Designing a nanobody against DsrH

The site on DsrH, a sulfur relay protein from Gammaproteobacteria, poses a problem of mixed chemistry. Greasy side chains lie among polar and acidic ones, and a nanobody must cover the former without stranding the latter away from water and other partners. All structures and outcomes here come from computation, not experiment.

Target sequence: MTLHTLNRAPSNAALLADCLRACSSGDTLLLIEDGAYCALAGQPIAWPIGVTVCALAADVAARGLDNRLASSIEQVDDAGFVQLCCEHARVISWY

Starting nanobody: EVQLVESGGGLVRAGGSLRLSCAASLRSSSLGLRGWGWFRQDPGKEREFVAAILESGSSTSYPDSVKGRFTISKDNARNAVYLQMNNLKPEDTAVYYCAVIYYNLITGDMYSYWGQGTQVTVSS

Modelled complex:
């Protein structure tokens, strides 16, 4: 099981595409920094089947996105971020 | 290249207290500290999350089973993390592991390193 982090907005289509292609069923994708914009409702992003997609709550709040996320995407606080990093065998950063 | 050493485990009666310590020996200056965690594991079971502390912001996290009884803290000068465990119960008996999260300052890649574990036994 791999944890992926993505810190670029969906306007970086190549990075997003590479990240989504690398995700496997059972992986977790955590959207951090500008990656939080990928979590907005109405974004035309096909999330991989079997991948848990979350957003870092501090980054969501800093960008004013709290009420605007897709309903399928849960928020993780900073301590939960540390927990995810510790619980996954591998962490891959997309930036 | 990173070694963690836990200490402070032992046998204690229910209701007692223990303080676990974990120090990391960092041998590379290319890594930044992200945060620390404590986990515990009974034989034959998956590791259970116990506590986490993020390097920035002093944010802490605990499951309901230990909230209010356990406190995680850190000492960056000593490159160490601590777990204060109060009002211990027999169900807290486990091997306790510390973990540290570093990241590569250039690439942003993250790495977790684990200690060898320290036994905590709580007798009724």
């Amino acid at each position: 099981m791999t944890l992926h982090t993505l810190n670029r907005a969906p306007s970086n289509a190549a990075l997003l595409a590479d990240c989504l292609r690398a995700c496997s069923s059972g992986d977790t994708l955590l959207l951090i920094e500008d990656g939080a914009y990928c979590a907005l409702a109405g974004q035309p992003i096909a999330w991989p089947i079997g991948v848990t997609v979350c957003a870092l709550a501090a980054d969501v709040a800093a960008r004013g996105l709290d009420n605007r996320l897709a309903s399928s995407i849960e928020q993780v606080d900073d301590a939960g971020f540390v927990q995810l990093c510790c619980e996954h065998a591998r962490v891959i950063s997309w930036y | 290249e990173v070694q963690l050493v836990e200490s402070g485990g032992g046998l204690v009666r229910a209701g007692g207290s223990l303080r676990l310590s974990c120090a990391a020996s960092l041998r590379s200056s290319s890594l930044g500290l992200r945060g620390w965690g404590w986990f515990r594991q009974d034989p034959g079971k998956e590791r259970e999350f116990v506590a986490a502390i993020l390097e920035s912001g002093s944010s802490t996290s605990y499951p309901d089973s230990v909230k209010g009884r356990f406190t995680i803290s850190k000492d960056n000068a000593r490159n160490a993390v601590y777990l204060q465990m109060n009002n211990l119960k027999p169900e807290d008996t486990a091997v306790y592991y510390c973990a540290v999260i570093y990241y590569n300052l250039i690439t942003g890649d993250m790495y977790s390193y684990w200690g060898q574990g320290t036994q905590v036994t709580v007798s009724s």

Numbering runs sequentially along each chain rather than by an antibody scheme. Mutations are always in the binder. Each candidate is built from and compared with the incumbent, the best design so far, and its mutations are kept only if it takes over.

What happens when the starting design receives L54A in CDR2 with D109E and S112K in CDR3?

Prediction: The modelled interface improves greatly, and this candidate becomes the incumbent. The start has no reliable docked arrangement. Now Ala54 rests against target Asp78, Glu109 grazes target Ser93 and Tyr95, and Lys112 hydrogen bonds to the target backbone at Cys85 and His88. Lysine's reach may help anchor the loop, but the mutations cannot be credited separately.

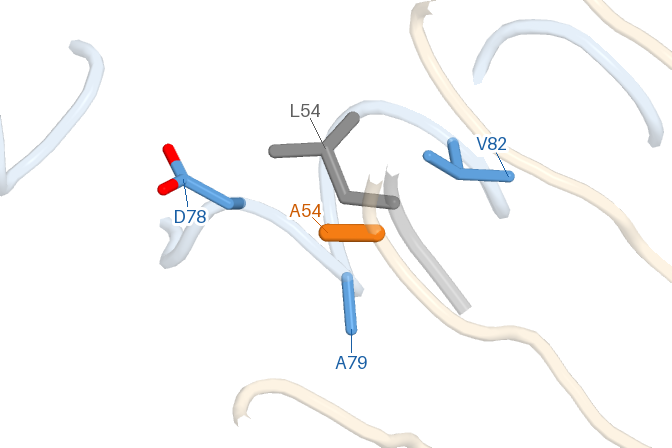
L54A near target Asp78, Ala79 and Val82, with the old side chain gray, the new one orange and target residues blue. Here and below, any dashes link polar atoms that lie close in one sampled model; only those that persist from model to model count as bonds in the text.

How does a candidate with S59G and S61F in CDR2 and G108D in CDR3 fare?

Prediction: It is expected to be a much weaker binder. Gly59 loses serine's hydrogen bond to the backbone of target Ala79, and Phe61 trades a hydrogen bond to target Gln83 for packing. Asp108 gains a hydrogen bond to target Asn7 but brings negative charge close to target Glu33. Lost bonds and repulsion may both contribute.

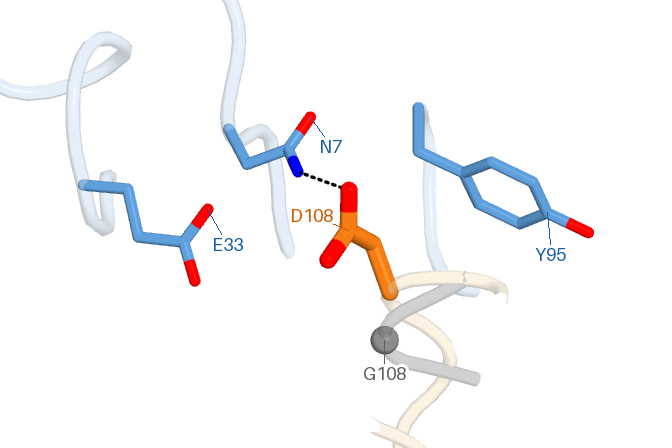
G108D with target Asn7, Glu33 and Tyr95.

What follows from A52Y and S59N in CDR2 with I101F in CDR3?

Prediction: The modelled interface deteriorates sharply, leaving no dependable pose. In the incumbent, Ala52 lies against target Val82 and Gln83, Ser59 bonds to the target backbone, and Ile101 meets target Cys85 and Cys86. Every replacement is larger, so crowding against this helix is plausible.

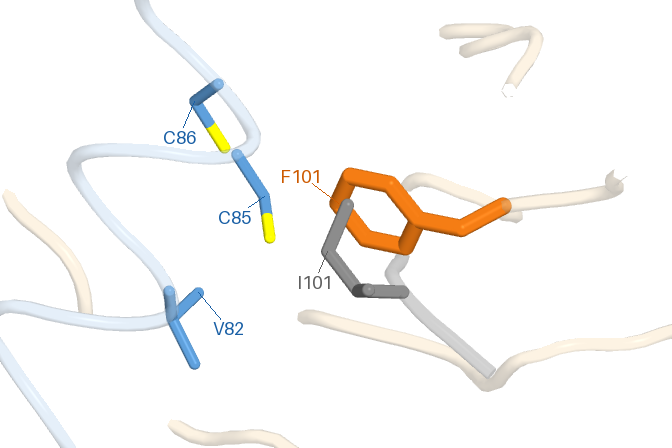
I101F with target Val82, Cys85 and Cys86.

What is the effect of R34W in CDR1 with T107V and E109T in CDR3?

Prediction: Predicted binding is far weaker. Binder position 34 still leans on target Phe81, 107 still meets target Tyr95, and 109 remains marginal. These unchanged contacts do not explain the decline.

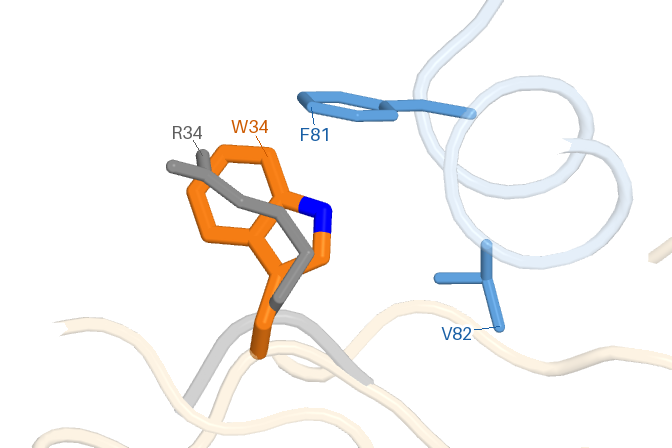
R34W with target Phe81 and Val82.

How do S61N in CDR2 and I101L and K112R in CDR3 affect the design?

Prediction: The candidate is expected to be a weaker binder. Asn61 keeps the hydrogen bond to target Gln83 but leaves Ala79, while Leu101 keeps target Cys85 but leaves Cys86. Arg112 extends lysine's backbone bonding to target Ala89 and touches Cys86, evidently without rescuing the combination.

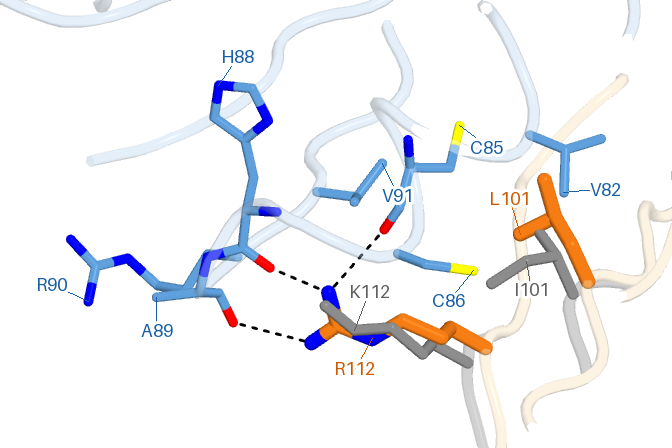
K112R and I101L with target Val82, Cys85, Cys86, His88 and Ala89.

What does R34I in CDR1 do alone?

Prediction: The modelled interface deteriorates. Isoleucine sits against target Phe81 just as arginine does, so the contacts offer no clear cause. A greasier side chain is not automatically favored beside this aromatic ring.

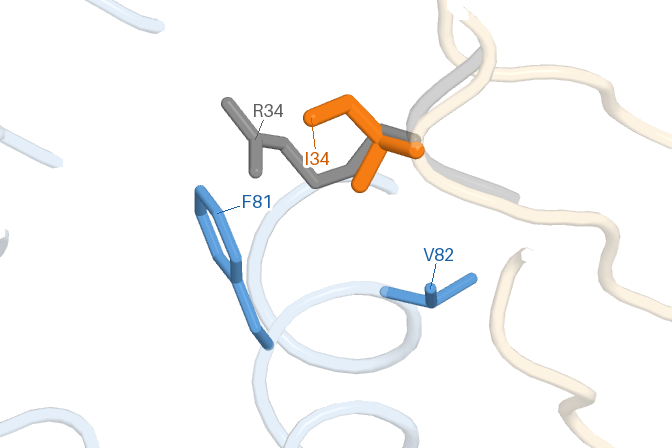
R34I with target Phe81 and Val82.

And G37I, also in CDR1?

Prediction: Predicted binding is about the same, and the incumbent stays. Glycine only skims target Cys86, whereas isoleucine presses on both Cys86 and Gln83, and binder Thr107 gains a backbone hydrogen bond to target Ser93. However, binder Phe39, Ala52 and Ser61 lose packing against the target helix, so gains and losses may cancel.

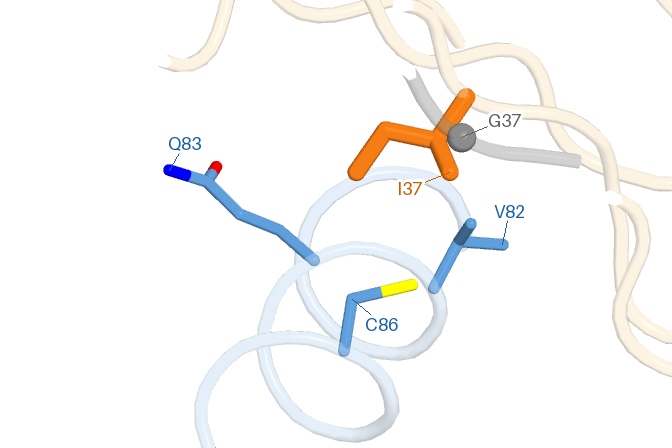
G37I with target Val82, Gln83 and Cys86.

What comes of G35Y and W36I in CDR1 with T107Q in CDR3?

Prediction: The modelled interface deteriorates severely, and no trustworthy pose remains. Binder Gly35 and Trp36 lie at the edge of target Val82 in the incumbent, and Thr107 rests on target Tyr95. The CDR1 pair may support the loop's shape despite touching little, though no mutation is isolated.

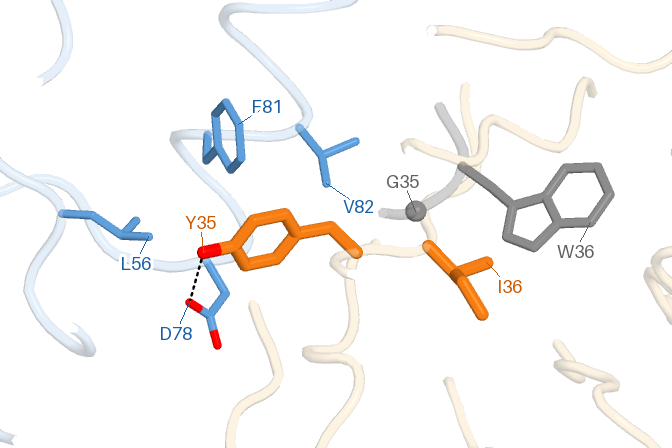
G35Y and W36I with target Asp78, Phe81 and Val82.

What happens with K112L in CDR3?

Prediction: Predicted binding is weaker. Lysine hydrogen bonds to the target backbone at Cys85 and His88, while leucine merely brushes Cys85 and Cys86. Backbone carbonyls at a helix end often welcome a donor, and leucine's side chain has none to offer.

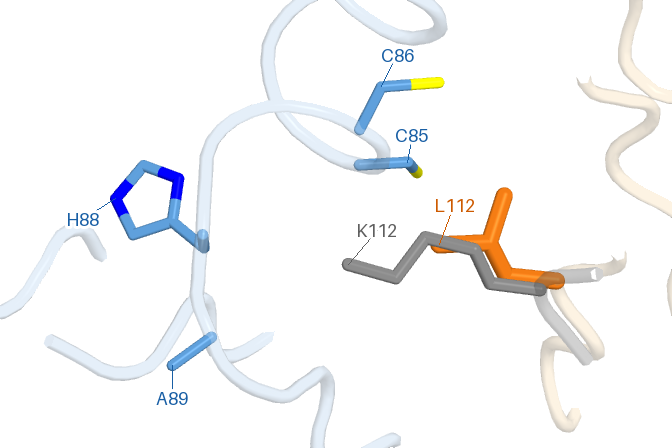
K112L with target Cys85, Cys86, His88 and Ala89.

What about G108R in CDR3?

Prediction: Predicted binding is stronger, and the candidate takes over as incumbent. Glycine hardly reaches target Ser93. Arginine forms a salt bridge with target Glu33, and a backbone hydrogen bond to Ser93 appears. Charge complementarity is a likely reason, consistent with the poor showing of the earlier candidate with aspartate here.

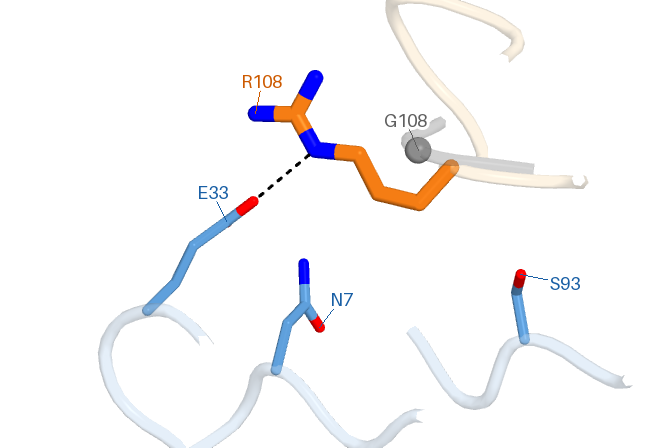
G108R with target Asn7, Glu33 and Ser93.

How does K112H in CDR3 compare?

Prediction: This candidate is expected to be a weaker binder. In the current incumbent, Lys112 bonds to the target backbone at Cys85, Cys86 and His88 and lies against Cys86. Histidine makes only glancing contact with the area, perhaps because its shorter, stiffer side chain places a donor less readily.

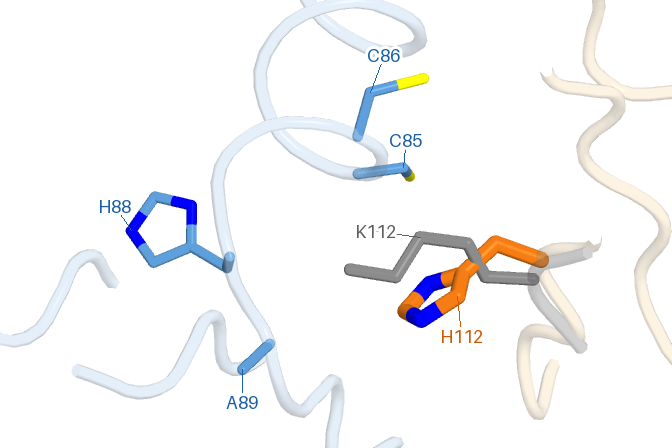
K112H with target Cys85, Cys86, His88 and Ala89.

What results from combining I106R, M110I and K112H in CDR3?

Prediction: The modelled interface deteriorates. Arg106 gives up isoleucine's faint touch on target Tyr95. Ile110 keeps methionine's packing on target Phe81 and Val91 and adds a backbone bond to Ser93, but loses Cys85. His112 does bond to the target backbone here, yet binder Phe39 leaves target Cys86 and Glu87, and Arg108 loses its bond to Ser93. Thinner coverage of the helix may contribute.

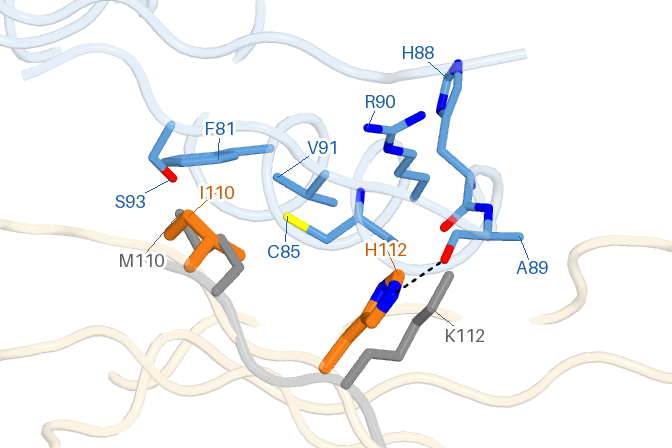
K112H and M110I with target Phe81, Cys85, His88, Ala89, Val91 and Ser93.

How do R34L in CDR1, S59A in CDR2 and K112H in CDR3 fare together?

Prediction: Predicted binding is much weaker. Leu34 adds target Val82 to the existing Phe81 contact. Ala59, lacking a hydroxyl, loses the bond to target Ala79, and His112 retains backbone bonding only at target Cys85. The polar losses probably outweigh the added packing.

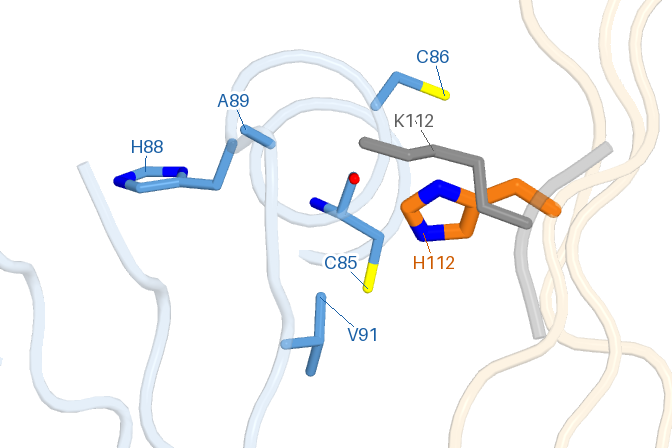
K112H with target Cys85, Cys86, His88, Ala89 and Val91.

What do S59D in CDR2 and A99L and E109D in CDR3 produce?

Prediction: The result is expected to be a weaker binder. Asp59 shifts its backbone hydrogen bond from target Ala79 to Asp78 and sits near the like charges of Asp77 and Asp78, where repulsion is plausible. Leu99 covers target Cys86 more fully than alanine, but binder Ile101 and Trp114 lose their contact with it. Asp109 stays peripheral.

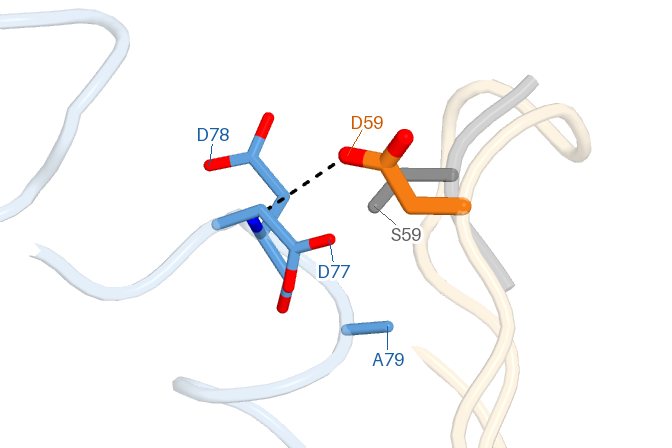
S59D with target Asp77, Asp78 and Ala79.

What does G35H in CDR1 do?

Prediction: The modelled interface deteriorates steeply. Histidine meets target Val82 more closely than glycine does, but binder Arg34 comes off target Phe81, and CDR3 contacts around target Tyr95 rearrange. Together with the earlier tyrosine candidate, this suggests that position 35 has little room for a ring.

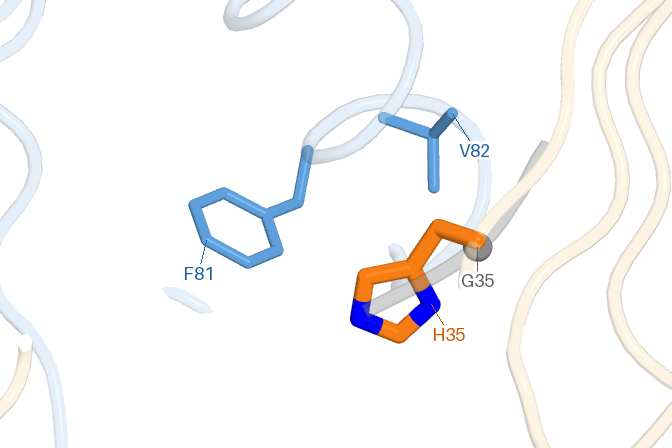
G35H with target Phe81 and Val82.

What is the outcome of R34L in CDR1, T60I in CDR2 and I101V in CDR3?

Prediction: Predicted binding is stronger, making this candidate the incumbent. Leu34 spans target Phe81 and Val82, Ile60 is as marginal to target Ala79 as threonine, and Val101 keeps target Cys85 while releasing Cys86. Binder Ser59 gains packing and a backbone hydrogen bond at target Asp78. CDR2 may settle more snugly, but no mutation earns sole credit, and R34L also appears in a much poorer candidate.

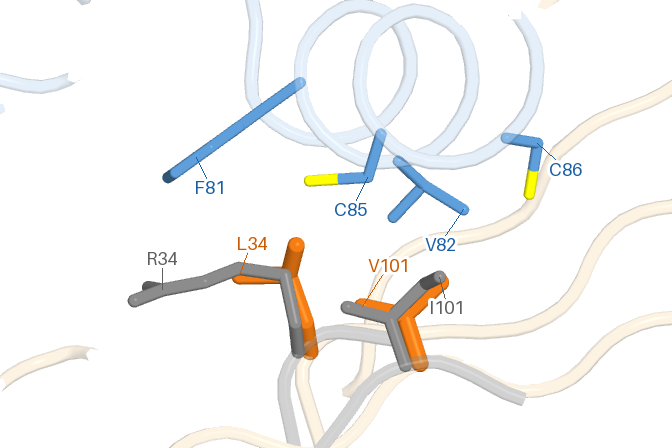
I101V and R34L with target Phe81, Val82, Cys85 and Cys86.

This last candidate is the best overall, carrying R34L, L54A, T60I, I101V, G108R, D109E and S112K. Its modelled interface is confident and greatly improved over the start.

Final nanobody: EVQLVESGGGLVRAGGSLRLSCAASLRSSSLGLLGWGWFRQDPGKEREFVAAIAESGSSISYPDSVKGRFTISKDNARNAVYLQMNNLKPEDTAVYYCAVVYYNLITREMYKYWGQGTQVTVSS

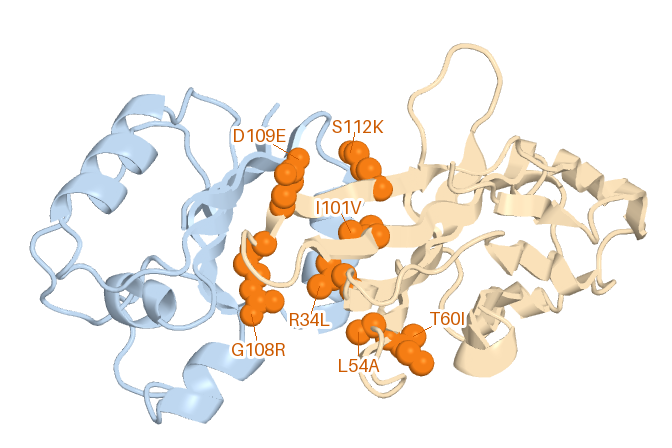
The final complex, with the target pale blue, the binder pale orange and side chains that differ from the start as orange spheres.

The predictions favor compact nonpolar coverage of the target helix from Asp78 to Glu87. Binder Leu34, Val101 and Met110 cover Phe81, Val82 and Cys85, the small Ala52 and Ala54 fit near the helix's start, and framework Phe39, Phe49 and Trp114 meet Gln83, Cys86 and Glu87. Binder Thr107 rests on target Tyr95.

Around this packing, the models prefer well-placed polar groups: serine at binder 59 for the backbone of target Asp78 and Ala79, lysine at 112 for the backbone of Cys85 and His88, and arginine at 108 for Glu33. They disfavor a ring at binder 35, isoleucine at 34, and leucine or histidine at 112. On the less certain evidence of combined mutations, they also discourage acidic side chains facing target Glu33, Asp77 or Asp78, and bulky aromatics at binder 52 and 101.